# Refining a nanobody against a transcriptional antiterminator

The target is a transcriptional antiterminator from a BD1-7 clade bacterium.

Target sequence: MVSCQLYDYIEIACLYRIPVDLTLVSDALVEGIAVDTCIELGAEFMVLDHLELAKASDEPQRLKIDISTIKIMAARVKNPHFDQVNFIEET

Starting nanobody, numbered sequentially like the target: QVQLQESGGGLVQAGGSLRLSCVASGRSVSKLMMVWFRQAPGKERKFVAAIVDTSTDYAESVKGRFTISRDNAKNTVHLQMNSLKPEDTAVYYCHSYDLRLGKDYWGKGTQVTVSS

Modelled complex:
């Protein structure tokens, strides 16, 4: 479950179009520029402009990442809002 | 190092189905973002579908017809292609980008030809 404070960081990243690295619960890594959020079938997603896919296809590529699968969001650039946000505590 | 190998391409009539497979070695597909691209002759390489963790994405032109999935036990990603159209004719490539190493991995591609 993602707290309101964690959602605030996602909204900040999208508002300022902060480039991020996401570490997912599977340990998969995804990078991109945060651009939006959306809801599909009751799940919430973070929308990224994926830089490496755009290079591979010579066209912009947006991906939707299920917010519940994000455990770490790290900023790729220095900014006044965050450096790294941990979404999931390990017990 | 990661190696990717596609299979399952072929010739099929419009309206038909094919199932592509991409077998990975060197890394677990569960820890990778796995992507299908396609490239028609004389055209740019185009995004088809991606899977990472439980998140999937599709190009608008294939939504509702193609389904990407992952079989972790066989270290394989599949692309189920239904309701095929002549416009789907292309070489289909399996791809992953290793963000940690900054490296792209590409398969050699598998040809899909859809006849009218």
């Amino acid at each position: 479950m993602v707290s309101c404070q964690l959602y605030d960081y996602i909204e900040i990243a999208c508002l300022y179009r902060i480039p991020v690295d996401l570490t997912l619960v599977s340990d998969a890594l995804v990078e991109g520029i945060a651009v939006d959020t959306c809801i599909e079938l009751g799940a919430e997603f973070m929308v990224l402009d994926h830089l490496e896919l755009a290079k591979a296809s010579d066209e912009p590529q947006r991906l939707k990442i299920d917010i519940s699968t994000i455990k770490i969001m790290a900023a790729r650039v220095k900014n006044p809002h965050f450096d790294q946000v941990n979404f999931i505590e390990e017990t | 190092q990661v190696q990717l190998q596609e299979s399952g391409g072929g010739l099929v009539q419009a309206g038909g189905s094919l199932r592509l497979s991409c077998v990975a070695s060197g890394r677990s597909v569960s820890k990778l973002m796995m992507v299908w691209f396609r490239q028609a002759p004389g055209k740019e390489r185009k995004f088809v579908a991606a899977i990472v963790d439980t998140s999937t994405d599709y190009a608008e032109s294939v939504k509702g017809r193609f389904t990407i999935s992952r079989d972790n036990a066989k270290n394989t990603v599949h692309l189920q292609m239904n309701s095929l159209k002549p416009e789907d004719t292309a070489v289909y490539y399996c791809h992953s980008y290793d963000l940690r190493l900054g490296k792209d991995y590409w398969g050699k591609g598998t040809q899909v030809t859809v006849s009218s």

All structures and binding outcomes here are computed predictions, not laboratory measurements.

## Round 1: L99G/G102R/K103R

In the binder's CDR3, L99 rests against target D21, L29 and E31, while G102 and K103 have no stable partners. Together, the substitutions increase predicted affinity, and this variant becomes the template.

G99 only grazes target L29, R102 approaches the similarly charged target R76, and R103 remains free. Binder Y97 and R100 gain hydrogen bonds to target E31 and the target D27 backbone, respectively. Removing leucine may let the loop settle, though no substitution is tested alone.

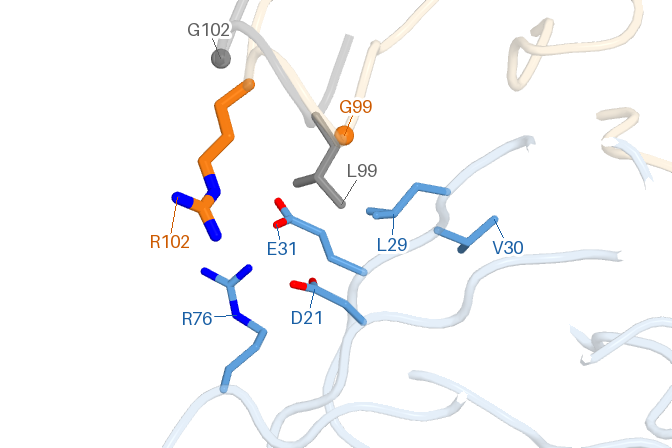
L99G and G102R near target D21, L29, E31 and R76, with old side chains gray, new ones orange and target residues blue. These views use one predicted model apiece and draw its polar contacts as dashes; the text counts only contacts that most of the models share.

## Round 2: R100H/R102G

In CDR3, R100 hydrogen-bonds to the target D27 backbone and lies against target L29, while R102 is near target R76. The variant probably binds much less strongly.

H100 keeps only the packing, and G102 has no partner. Histidine likely lacks the reach for arginine's hydrogen bond.

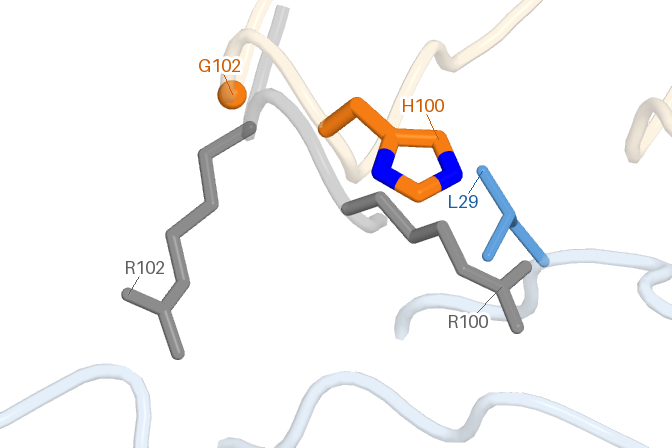
R100H and R102G, superimposed on the variant's pose, with target L29.

## Round 3: T54N/R102Y

CDR2's T54 brushes target T69, and R102 neighbors target R76. With these substitutions, the predicted verdict is severe impairment.

No reliable binding arrangement emerges, so contacts cannot explain the loss.

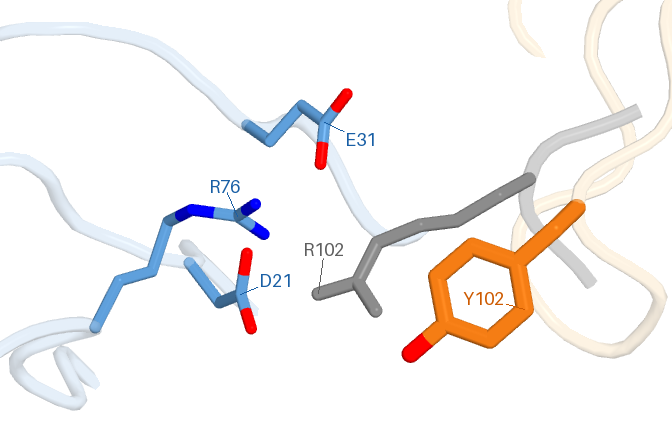
R102Y, overlaid on the template's pose, with target D21, E31 and R76.

## Round 4: T54S/R100M

T54 skims target T69, while R100 engages target D27 and L29. With both replaced, the modelled complex is weaker.

S54 behaves like threonine. M100 still covers target L29, but its nonpolar side chain cannot donate arginine's hydrogen bond, the likely cost.

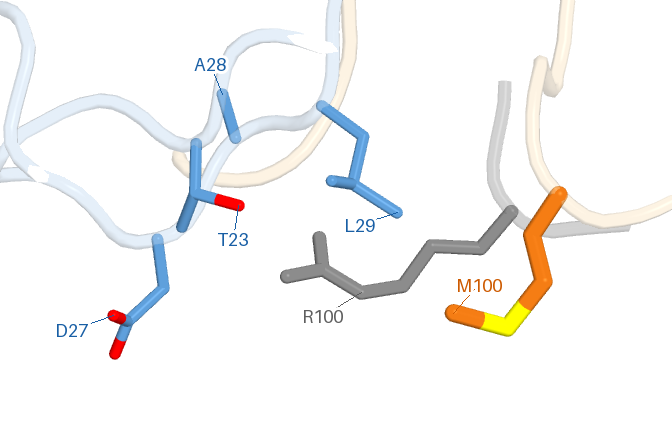
R100M beside target T23, D27, A28 and L29.

## Round 5: K31T/R102G

In this template, CDR1's K31 only grazes target S26, D27 and A28, and R102 sits near target R76. If both substitutions are made, binding is likely to be comparable, and the template stays.

T31 makes similarly faint contacts and G102 none. That R102G is tolerated here points to R100H as the main problem in round 2.

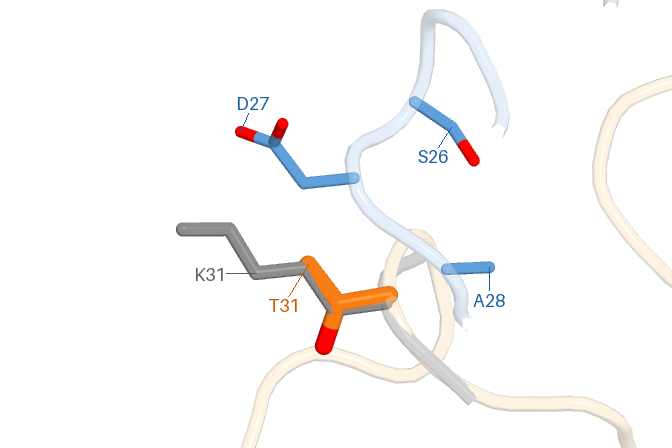
K31T beside target S26, D27 and A28.

## Round 6: D57T/Y97H

CDR2's D57 lies against target L63 and K64, hydrogen-bonding to the latter's backbone. CDR3's Y97 contacts target E31 and E52, with a hydrogen bond to E31. The mutant should bind more avidly and becomes the template.

Both hydrogen bonds survive, and H97 adds packing against target H50. The smaller ring may fit this polar patch better, while threonine removes a charge beside hydrophobic target L63. Either could be responsible.

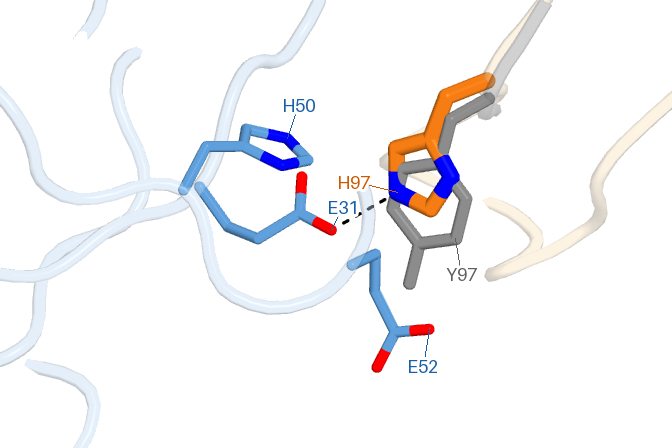
Y97H among target E31, H50 and E52.

## Round 7: K31R/D53K

K31 now forms a salt bridge with target D27. CDR2's D53 nestles against target L24, S26 and T69, hydrogen-bonding to S26 and the V25 and S26 backbone. The substitutions sharply decrease predicted affinity.

The model finds no dependable placement. Since K31R preserves charge, D53K is the likelier cause: lysine's side chain cannot accept hydrogen bonds as aspartate does.

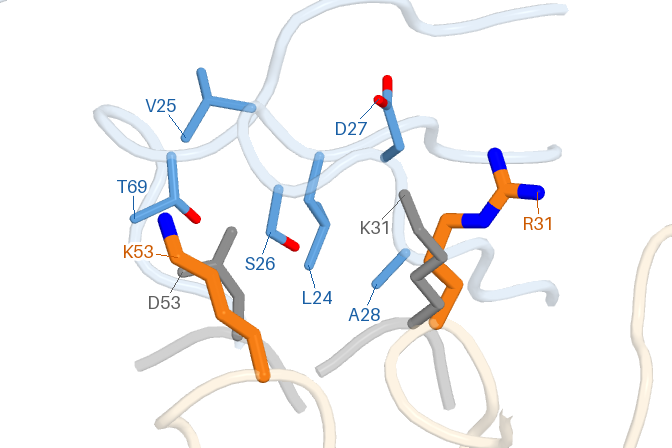
D53K and K31R with target L24, V25, S26, D27 and T69.

## Round 8: A50H/D53E/G99E

CDR2's A50 brushes target L63, D53 grips the target V25–S26 loop, and G99 skims target L29 and E31. This variant probably binds far less strongly.

Binder H50 packs against target L63, and E53 loses the bond to the target V25 backbone. E99 gains hydrogen bonds but brings negative charge beside target E31, while binder K31 and K46 lose their salt bridges. Repulsion and crowding may outweigh the added contacts.

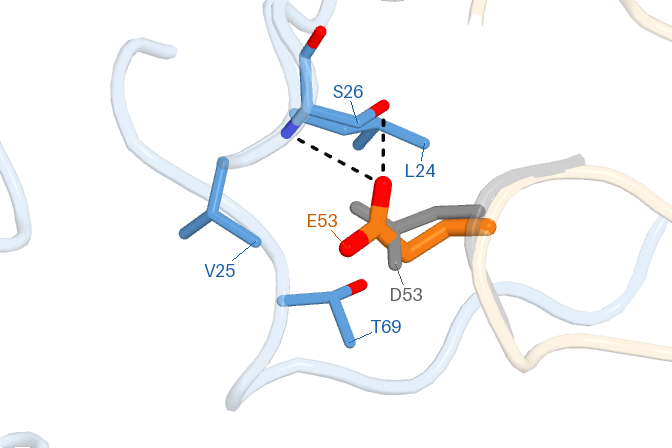
D53E with target L24, V25, S26 and T69.

## Round 9: S30R/K31S

In CDR1, the S30 backbone hydrogen-bonds to target S26, and K31 pairs with target D27. The predicted verdict is essentially no change, so the template stays.

R30 keeps the backbone bond and adds packing and another bond to target S26, while S31 gives up the salt bridge. These effects may cancel, or both may be minor.

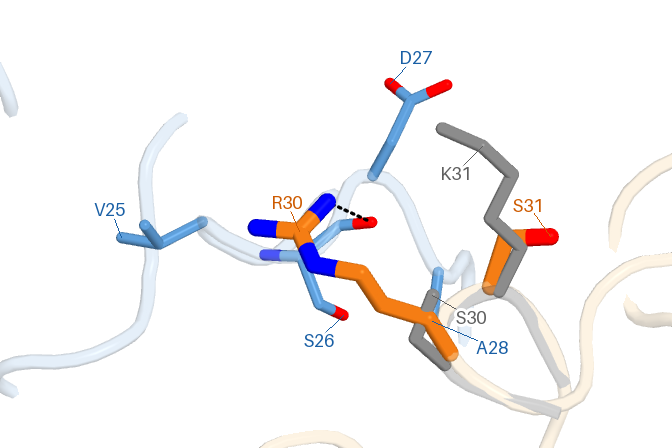
S30R and K31S beside target V25, S26, D27 and A28.

## Round 10: D53V/H97N

D53 hydrogen-bonds to target V25 and S26, and H97 to target E31. When both are replaced, the computed complex is weaker.

V53 still touches target L24 and T69 but loses the hydrogen bonds, and N97 only grazes target H50 and E52. Giving up two polar anchors plausibly explains the decline.

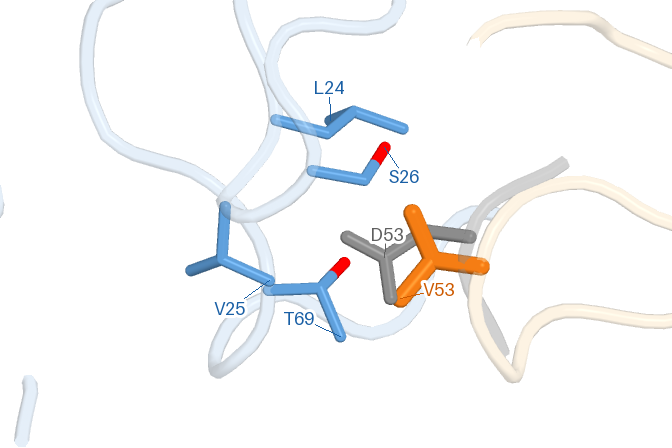
D53V with target L24, V25, S26 and T69.

## Round 11: V35P/T54N/R100Y

CDR1's V35 meets target L53, and T54 brushes target T69. R100 lies against target L29 and now holds target D27 by both a hydrogen bond and a salt bridge. Binding is likely to be much poorer.

P35 keeps its contact, N54 has none, and Y100 retains the hydrogen bond without the salt bridge. The lost charge may matter, and proline could strain the binder's strand.

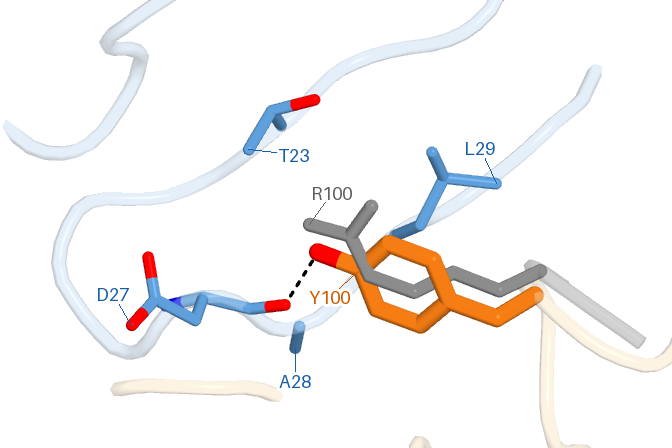
R100Y beside target T23, D27, A28 and L29.

## Round 12: A50R/R102F

A50 lightly touches target L63, and R102 lies near target R76. The mutant should bind far less avidly than the template.

No credible pose is predicted, leaving the cause open. Arginine may be too bulky for position 50.

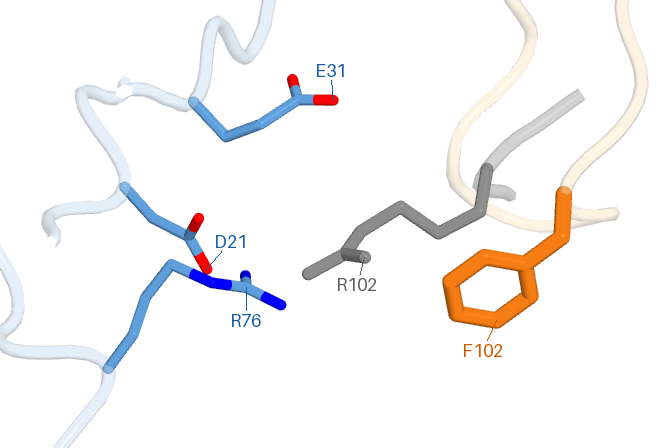
R102F, overlaid on the template's pose, with target D21, E31 and R76.

## Round 13: G99Y/R102Y

G99 skims target L29 and E31, and R102 neighbors target R76. The substitutions greatly decrease predicted affinity.

Y99 presses against target D21 and L29, while Y102 finds no partner. The binder shifts, and its S30 and K31 lose their links to target S26 and D27. Bulk at 99 may push it out of position.

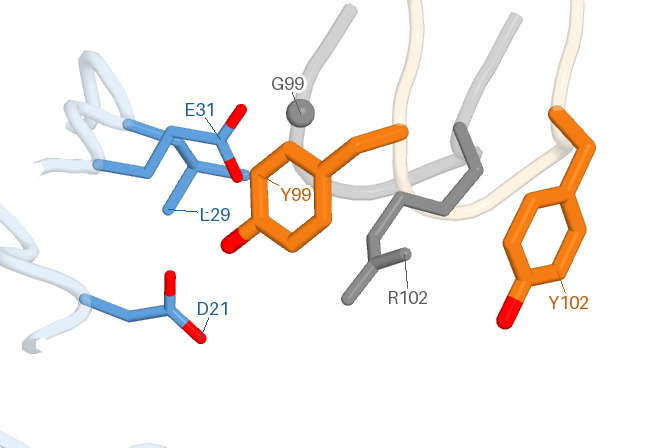
G99Y and R102Y, superimposed on the variant's pose, with target D21, L29 and E31.

## Round 14: T57Q/H97Y/R102G

T57 contacts target L63 and the K64 backbone, H97 engages target E31, H50 and E52, and R102 is near target R76. The variant probably binds much less strongly.

Q57 and Y97 lose the hydrogen bonds to target K64 and E31, G102 is free, and both salt bridges to target D27 disappear. Tyrosine bonded to target E31 earlier, so the combination may be at fault.

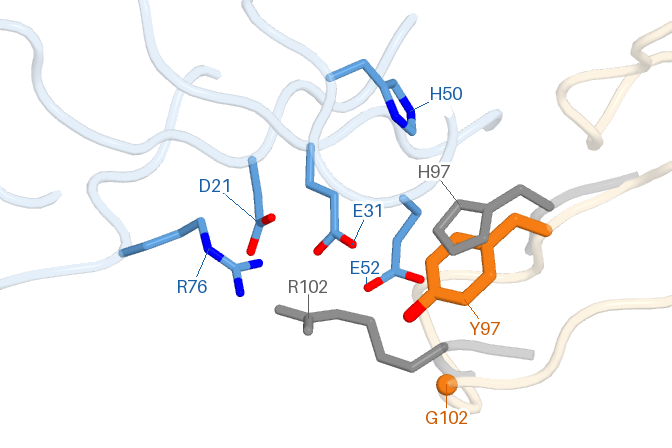
H97Y and R102G with target D21, E31, H50, E52 and R76.

## Round 15: R100G/R102Y

R100 holds target D27 and L29, while R102 sits beside target R76. The predicted verdict is impairment.

Y102 now hydrogen-bonds to target D21 and R76, but G100 merely brushes target L29. The new bonds apparently cannot make up for releasing target D27.

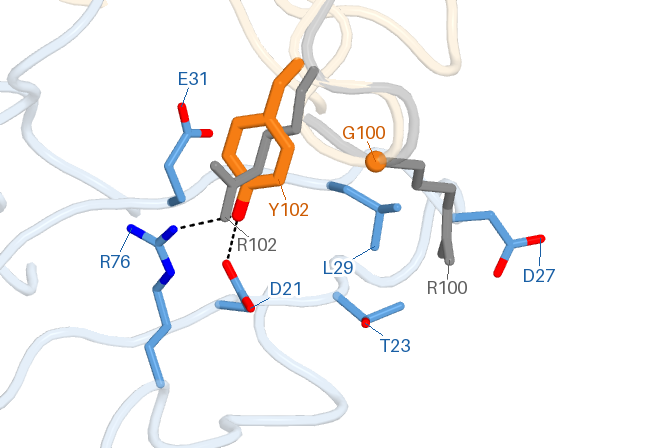
R102Y and R100G with target D21, D27, L29, E31 and R76.

## Round 16: T54S/D104G

T54 grazes target T69, and CDR3's D104 lies near the likewise negative target E52. The modelled complex is tighter, and both substitutions are kept.

S54 makes the same faint contact, G104 has no partner, and binder G99 gains a backbone-to-backbone hydrogen bond with target L29. Relieved repulsion and a more flexible loop are plausible reasons, although D104G is never tested alone.

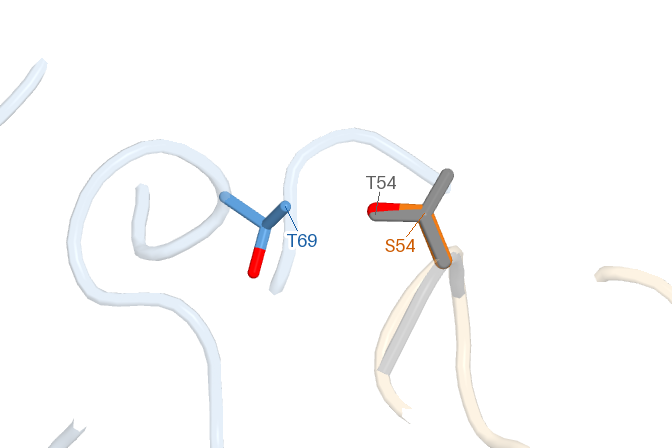
T54S beside target T69.

## The resulting design

The best design carries T54S/D57T/Y97H/L99G/G102R/K103R/D104G. It is predicted to bind far better than the starting nanobody, with a confidently modelled interface.

Final sequence: QVQLQESGGGLVQAGGSLRLSCVASGRSVSKLMMVWFRQAPGKERKFVAAIVDSSTTYAESVKGRFTISRDNAKNTVHLQMNSLKPEDTAVYYCHSHDGRLRRGYWGKGTQVTVSS

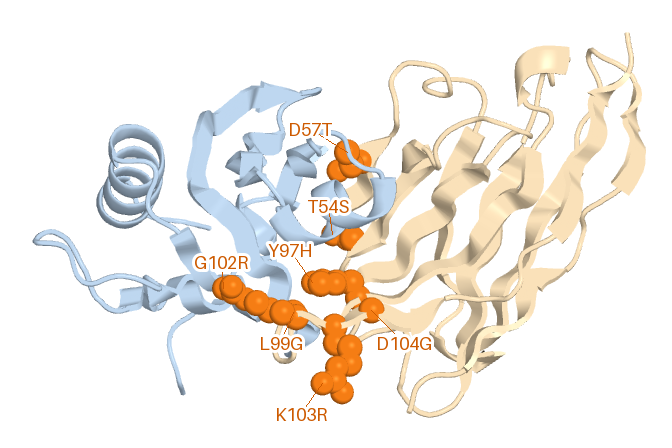
The final complex, with the target pale blue, the binder pale orange and side chains that differ from the start as orange spheres.

## What this target wants

The predictions favor polar anchors along target residues V25 to E31: aspartate at binder position 53 for target V25 and S26, arginine at 100 for target D27 and L29, and histidine at 97 for target E31. Glycine at 99 appears to let the backbone reach target L29, and threonine at 57 suits target L63 and K64.

Binder M33, V35, F37 and W106, all retained, supply hydrophobic packing around target L53 and A56. Positions 30 and 31 seem more forgiving. R102 ends in a salt bridge with target D21, though an earlier template tolerates its loss.

The predictions argue against replacing binder D53 or R100, adding bulk at 50 or 99, and placing acidic side chains near target E31 or E52. Because the substitutions always come in groups, these preferences remain inferences.